Biochemist: The target is a bacterial PIN domain-containing protein: MNIIIDTHIFLWLLNGPSKIDKNYLQYLENTDNNIYLSSMSMVELIIKSSIGKLKVDFDIEQAANTMGLQVMPFDSKDALQLSKLPLHHKDPFDRMIIAQTISKNYSLISDDSKFKQYTANDLKLL

The starting nanobody, numbered sequentially along its chain, is: EVQLQESGGGLVQAGGSLRLSCAASGRTLTAPIMGWFRQAPGKEREFVAEINRYIGNTYYADSVKGRFTISRDNAKNTVYLQMNSLKPEDTAVYYCAALRAGSEDYGYWGQGTQVTVSS

Backbone model:
Amino acid sequence: MNIIIDTHIFLWLLNGPSKIDKNYLQYLENTDNNIYLSSMSMVELIIKSSIGKLKVDFDIEQAANTMGLQVMPFDSKDALQLSKLPLHHKDPFDRMIIAQTISKNYSLISDDSKFKQYTANDLKLL
Amino acid sequence: EVQLQESGGGLVQAGGSLRLSCAASGRTLTAPIMGWFRQAPGKEREFVAEINRYIGNTYYADSVKGRFTISRDNAKNTVYLQMNSLKPEDTAVYYCAALRAGSEDYGYWGQGTQVTVSS
Repeated sequence: MNIIIDTHIFLWLLNGPSKIDKNYLQYLENTDNNIYLSSMSMVELIIKSSIGKLKVDFDIEQAANTMGLQVMPFDSKDALQLSKLPLHHKDPFDRMIIAQTISKNYSLISDDSKFKQYTANDLKLL
Repeated sequence: EVQLQESGGGLVQAGGSLRLSCAASGRTLTAPIMGWFRQAPGKEREFVAEINRYIGNTYYADSVKGRFTISRDNAKNTVYLQMNSLKPEDTAVYYCAALRAGSEDYGYWGQGTQVTVSS
């Protein structure tokens, strides 16, 4: 299956792996699954680092490549899907990642309970 | 399903050098932290060094700091322990280990490789 991880799961895999829910490990460890990182996660990290909200002292693209993640560009079809999302919460990066997941018909790994609200909009939340 | 295989152990004179290798196989996405432990006869297993394979951070036990260097080759899925200025007290079985995501403990272990430092 094709799986997108959110920004939070990406950071935990990098530097806080004990925090990953064991139910996600069976998906992440399965070599038949393709694991993707949204380019919007990269934008989120870069912006938050530039305004002092996060310390990002590593090469994000190089880390993703070393992890075996494929970076997925956010495209116009993903943007059109975003316009159809209800406003259940306000984080624009979360909403962009959710929209991309729906647009690509992929599955999403996230520990954010607010994402469950989007399963009514065809979000495949694992 | 991470499997670890150590190599490079052996007999070396005090003051000498040795390089240990640990090859990881399987999907390692959920095992960013790898490390080395050692166990001398009649002693508890002790931490030696660890590395985060993705971002490069390293940590060392005080007893080896400045003498040992942990490094990585991500293309080969391999972690190295360069041991310099070896002492008889460094004699032990050296184990490679990996921290599995979802746990605070090292959950993957190799079989061990013997390092013997003669005086």

Structural biologist: Every structure and outcome here comes from computational prediction, not from an assay.

Biochemist: Would you keep or drop Y to W's alternative, Y to E at position 54 of the binder?

Structural biologist: Drop it; predicted binding suffers badly. Y54, in CDR2, rests against target L14, T66 and M67. Glutamate gives no reliable pose, probably because a charge suits this largely nonpolar patch poorly.

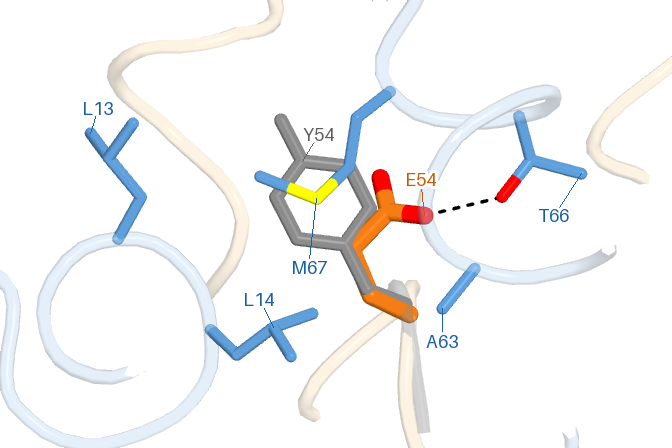
Y to E at position 54, with the old side chain gray, the new one orange and target residues, including L14, T66 and M67, blue. Only one of the repeated predictions is pictured each time, with dashes for its possible hydrogen bonds; only those that persist from model to model count as bonds in the text.

Biochemist: With G to R at position 102, does the binder hold on as well?

Structural biologist: No, it is predicted to hold less well. This CDR3 residue keeps its backbone hydrogen bond to target P17 and reaches I20, K22 and L25. However, binder R100 loses its salt bridge to target E29, which may outweigh those gains.

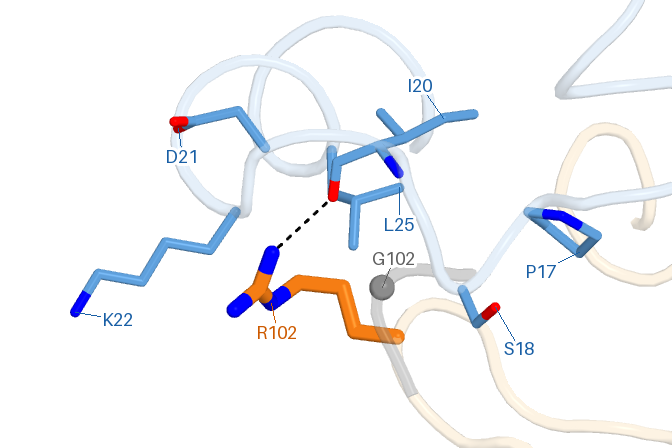
G to R at position 102, beside target P17, I20, K22 and L25.

Biochemist: How would you classify L to D at position 29, Y to F at 54 and I to V at 55 together?

Structural biologist: Strongly affinity-reducing in the prediction, with no dependable pose. Binder L29, in CDR1, normally nestles among target L13, L28, I35, M67 and L69, while binder I55 meets target F58. Burying aspartate is a plausible cause, but the edits aren't separated.

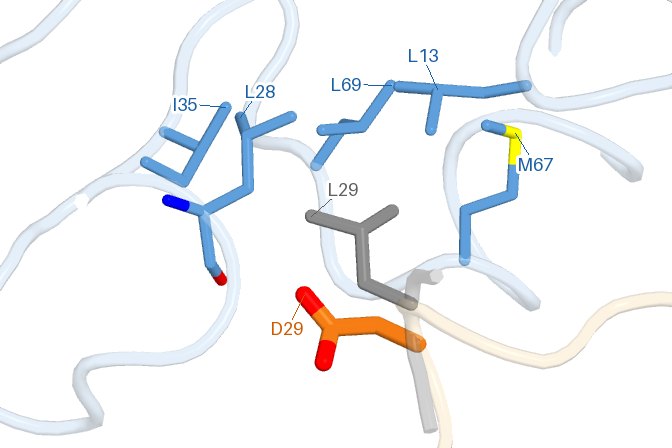
L to D at position 29, overlaid on the reference pose among target L13, L28, I35, M67 and L69.

Biochemist: Does G to F at position 102 compromise recognition?

Structural biologist: Yes, modelled recognition is compromised. Glycine's backbone bonds to target P17, whereas the phenylalanine variant can't be placed with confidence, so its contacts offer no explanation.

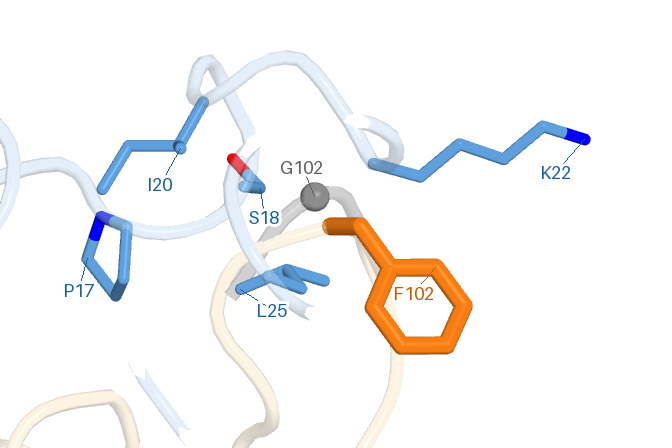
G to F at position 102, near target P17, I20 and L25.

Biochemist: Is L to S at position 29 going to make binding worse?

Structural biologist: Yes, it is expected to be much worse, and no trustworthy pose emerges. Small, polar serine presumably can't fill the hydrophobic pocket around target L13, L28 and M67. This single edit shows that the leucine matters in its own right.

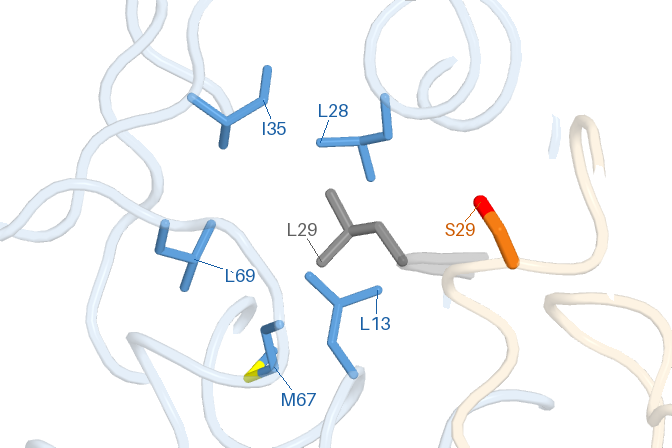
L to S at position 29, superimposed on the reference pose beside target L13, L28 and M67.

Biochemist: Is binding preserved, improved or reduced following P to D at position 32?

Structural biologist: Greatly reduced, the prediction says, leaving the pose uncertain. Binder P32, in CDR1, lies against target P17. Aspartate replaces that nonpolar ring with a charge and may also loosen the loop.

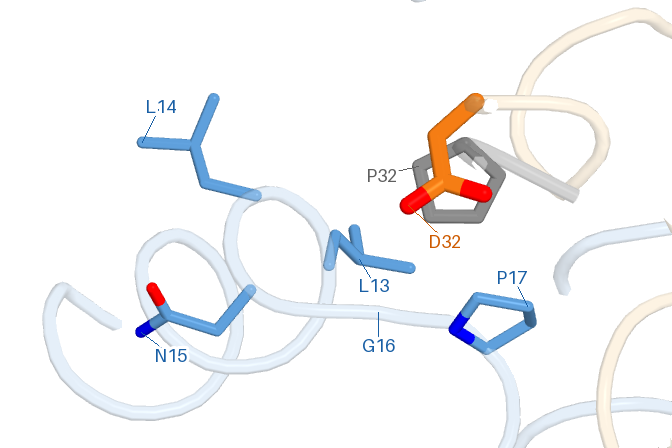
P to D at position 32, near target L14, N15 and P17.

Biochemist: Would you keep a variant combining L to D at position 29, P to L at 32 and Y to F at 54?

Structural biologist: I'd drop it; computed binding falls sharply. Three packing residues change at once and no clear pose remains. Losing binder L29 could be enough, judging by the serine variant, but the other edits may contribute.

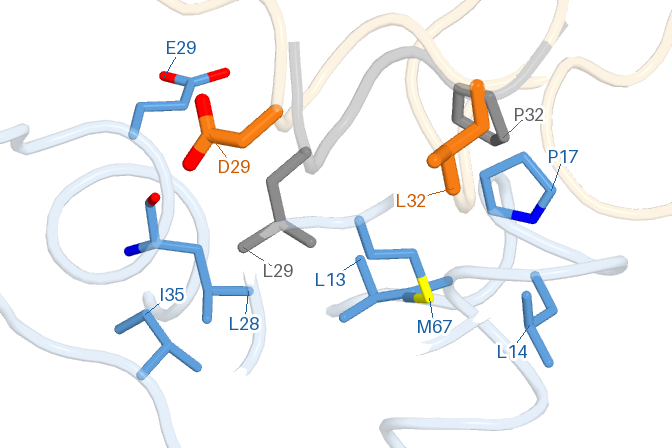
L to D at position 29 and P to L at 32, overlaid on the reference pose near target L13, P17 and L28.

Biochemist: Does the binder hold on as well with P to I at position 32?

Structural biologist: No, its predicted hold is weaker, and its placement is unreliable. Isoleucine costs less than aspartate, but being nonpolar seems insufficient. Proline's shape against target P17, or its backbone constraint, may be what counts.

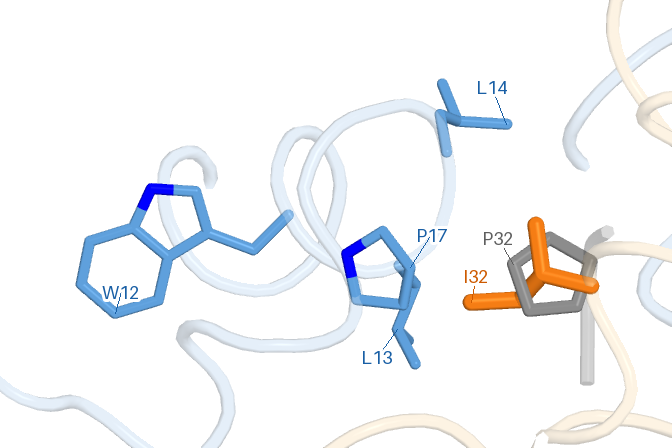
P to I at position 32, beside target L13, L14 and P17.

Biochemist: Is R to L at position 27 affinity-enhancing, affinity-reducing or neutral?

Structural biologist: Affinity-enhancing, as modelled, so this variant becomes the reference. In CDR1, arginine hydrogen-bonds to the backbone of target L28 and N33, while leucine makes no lasting contact. Binder T28 now meets target E29, and binder L29 loses target L69. These contacts don't readily explain the gain.

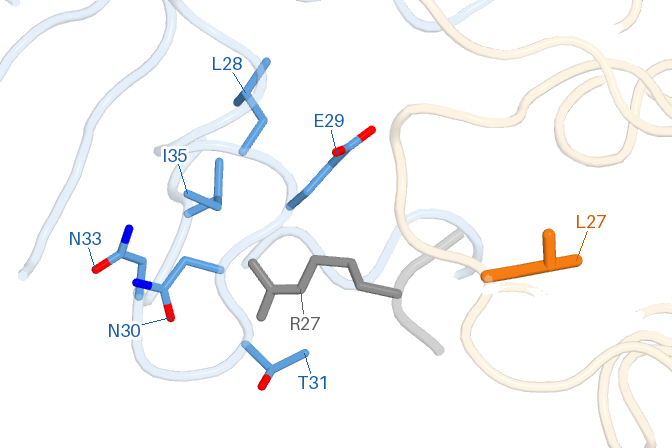
R to L at position 27, near target L28, E29, T31 and N33.

Biochemist: On that reference, does Y to L at position 54 compromise recognition?

Structural biologist: Yes, predicted recognition suffers severely. Leucine touches the same target residues, L14, T66 and M67, though binder T28 loses target E29. Taken with the glutamate result, this suggests the patch needs more than hydrophobicity, perhaps tyrosine's flat ring or hydroxyl.

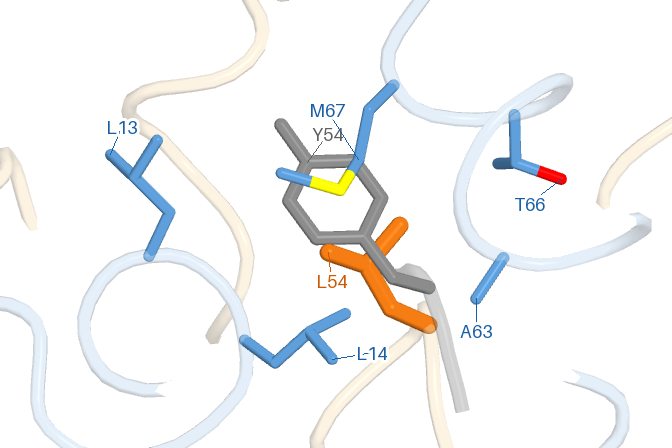
Y to L at position 54, against target L14, T66 and M67.

Biochemist: Will the variant with T to W at position 30 bind worse?

Structural biologist: Yes, far worse in the prediction. This CDR1 threonine sits against target L25 and L28 and hydrogen-bonds to E29. Tryptophan bonds to the target's L28 backbone instead and reaches L13, M67 and L69. Binder L29 loses target L13, suggesting that the large ring intrudes on its pocket.

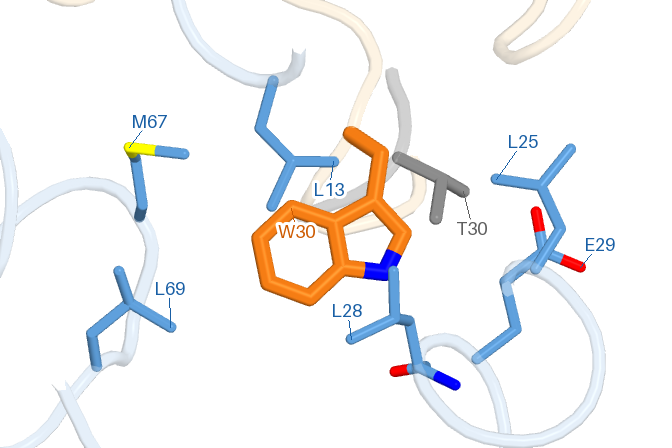
T to W at position 30, among target L13, L28, E29 and M67.

Biochemist: Is binding preserved, improved or reduced with Y to W at position 54, G to W at 102 and S to L at 103?

Structural biologist: Predicted binding is reduced. Binder W54 retains tyrosine's partners, but W102 gives up the backbone bond to target P17 and only grazes S18, L25 and E29. Binder L103 loses serine's faint contacts. The missing bond may contribute, though no edit can be singled out.

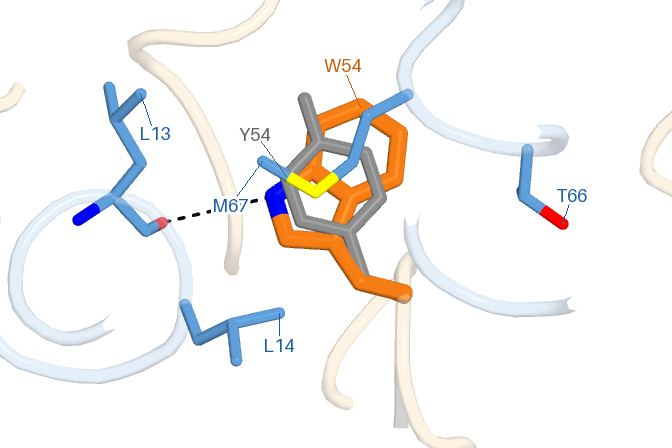
Y to W at position 54, beside target L13, L14, T66 and M67.

Biochemist: Would you keep or drop G to R at position 102, now that the binder carries L27?

Structural biologist: Either way; computed binding hardly shifts, so the reference retains glycine. Arginine trades the backbone bond to target P17 for contact with L25, perhaps an even exchange. The same edit hurts the starting design, so its effect depends on the surrounding sequence.

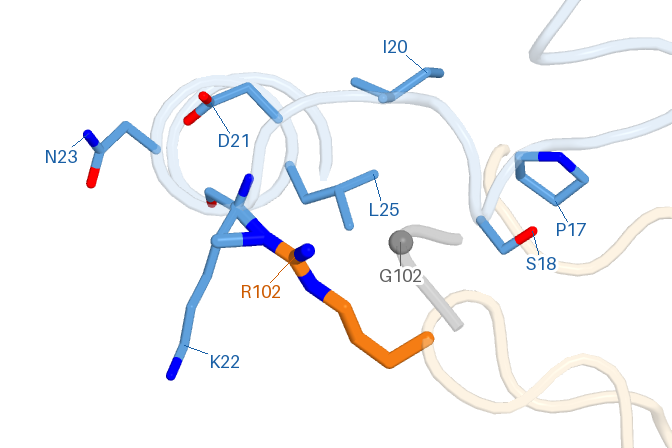
G to R at position 102, near target P17, K22 and L25.

Biochemist: With A to L at position 101, does the binder still hold on as well?

Structural biologist: No, its modelled grip is much weaker. This CDR3 alanine touches target P17 and I20; leucine reaches L13, P17, L25 and L28, while binder T30 loses target L28. The larger side chain may crowd CDR1, so extra contacts needn't mean a better fit.

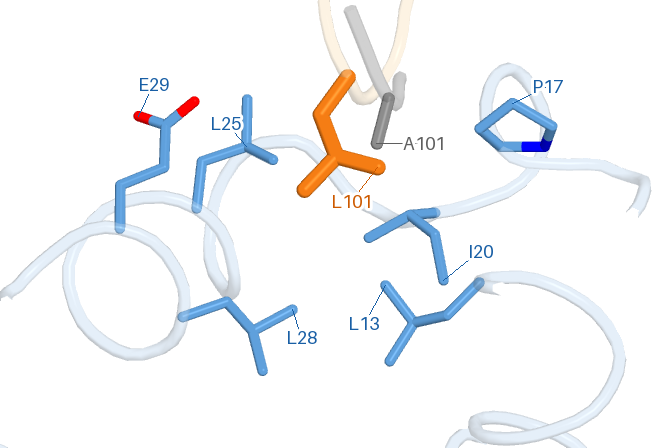
A to L at position 101, among target L13, P17, L25 and L28.

Biochemist: How would you classify A to I at position 31, L to F at 99 and E to D at 104 together?

Structural biologist: Affinity-enhancing by prediction, and all three enter the reference. In CDR3, F99 covers target S18 as well as leucine's partner, P17. Binder I31 has no stable contact, and D104 loses glutamate's contact with target S18. Binder I33 and R100 gain target P17 and L25, respectively. Broader aromatic packing could help, but no variant isolates it.

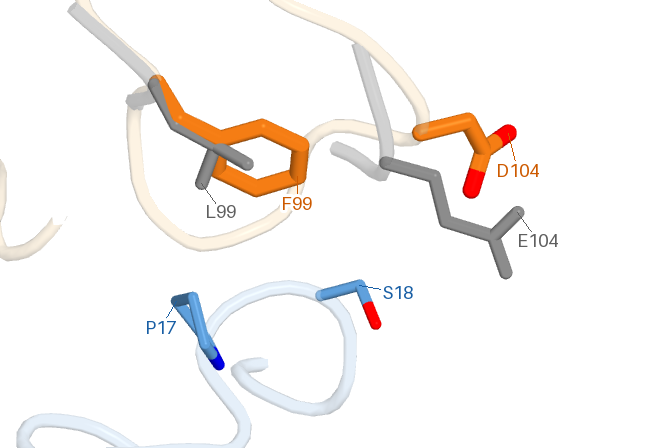
L to F at position 99 and E to D at 104, beside target P17 and S18.

Biochemist: Does combining T to D at position 28, N to P at 52 and F to N at 99 compromise recognition?

Structural biologist: Yes, computed recognition is badly compromised, with no convincing pose. Aspartate could repel target E29, proline can't reproduce binder N52's hydrogen bond to the target's L14 backbone, and asparagine removes the ring covering target P17 and S18. Any of these might be responsible.

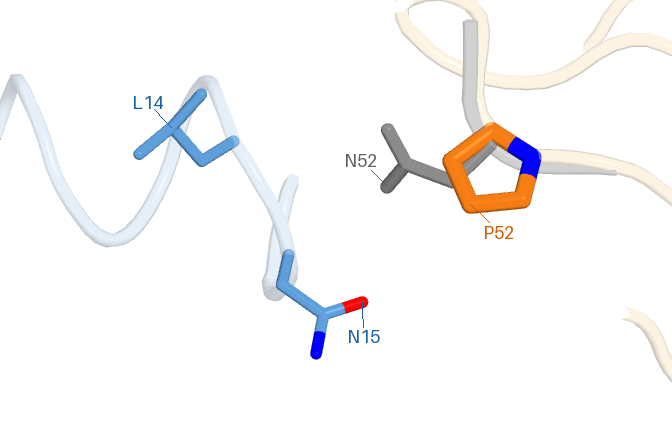
N to P at position 52, overlaid on the reference pose near target L14 and N15.

Biochemist: Is binding going to be worse with L to F at position 29, F to Q at 99 and S to L at 103?

Structural biologist: Yes, it is predicted to be far worse. Binder F29 stays in the pocket but swaps target I35 for L69, and its neighbours T28 and T30 lose contacts. Binder Q99 merely brushes target G16 and P17, while position 103 remains peripheral. Disturbed CDR1 packing and poorer cover of target P17 are both plausible causes.

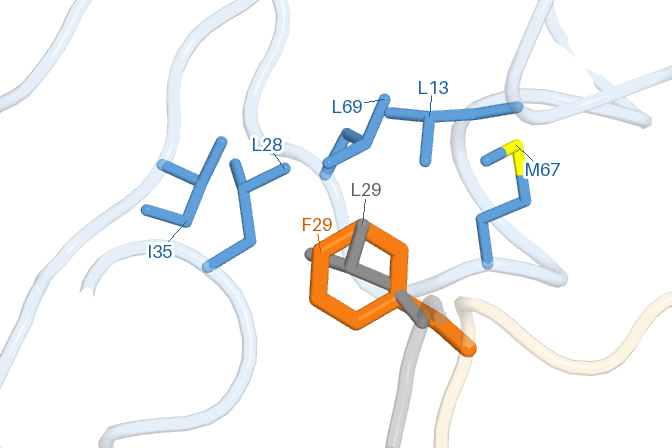
L to F at position 29, among target L13, L28, I35, M67 and L69.

Biochemist: Is binding preserved, improved or reduced following G to Q at position 102?

Structural biologist: Improved, according to the prediction, making this the reference. Glutamine gives up the backbone bond to target P17, but lies against L25 and hydrogen-bonds to E29. Binder L29, Y54 and I55 also gain target L69, L13 and L14, respectively, although some other contacts lapse. The new hydrogen bond may distinguish glutamine from arginine and the aromatics.

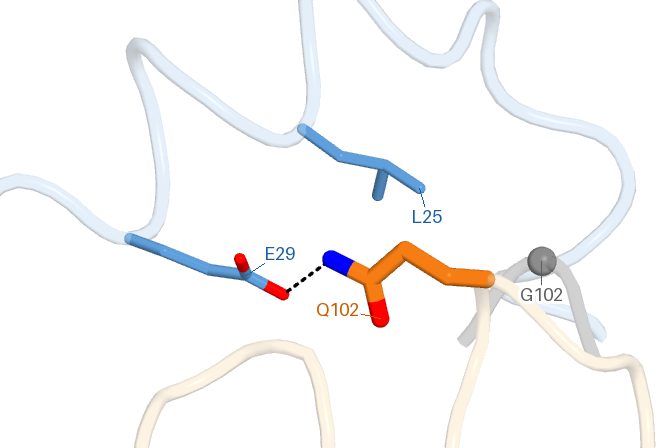
G to Q at position 102, with the old binder laid onto the new pose beside target L25 and E29.

Biochemist: Which design is best overall?

Structural biologist: The one carrying R to L at position 27, A to I at 31, L to F at 99, G to Q at 102 and E to D at 104. Its predicted binding is far better than the starting design's, and its interface is confidently modelled: EVQLQESGGGLVQAGGSLRLSCAASGLTLTIPIMGWFRQAPGKEREFVAEINRYIGNTYYADSVKGRFTISRDNAKNTVYLQMNSLKPEDTAVYYCAAFRAQSDDYGYWGQGTQVTVSS

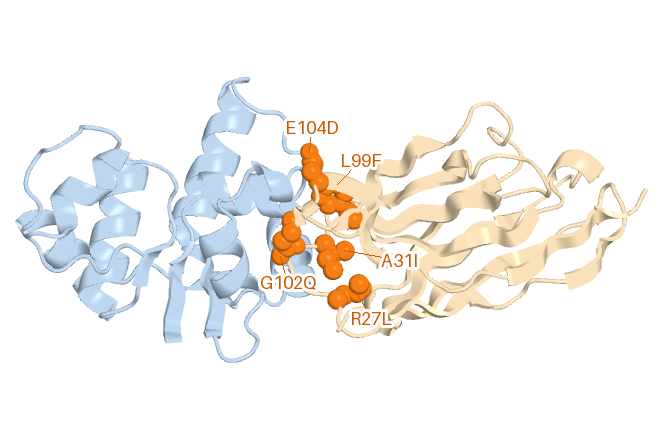
The final complex, with the target pale blue, the binder pale orange and side chains that differ from the start as orange spheres.

Biochemist: What does this target want from a binder?

Structural biologist: The predictions favor closely fitted nonpolar packing: leucine at binder position 29 among target L13, L28, M67 and L69, and tyrosine at 54 against target L14, T66 and M67. Around target P17, they favor proline at 32, a small alanine at 101 and probably phenylalanine at 99, whose support comes only from combined edits.

Hydrogen bonds border that packing in the best design, from binder T30 and Q102 to target E29, from binder N52 to the target's L14 backbone, and from binder D104 to target S18. Position 27 needs no direct contact.

The predictions argue against acidic residues at binder positions 29, 32 and 54, serine at 29, leucine at 54, extra bulk at 30 or 101, and aromatic rings at 102.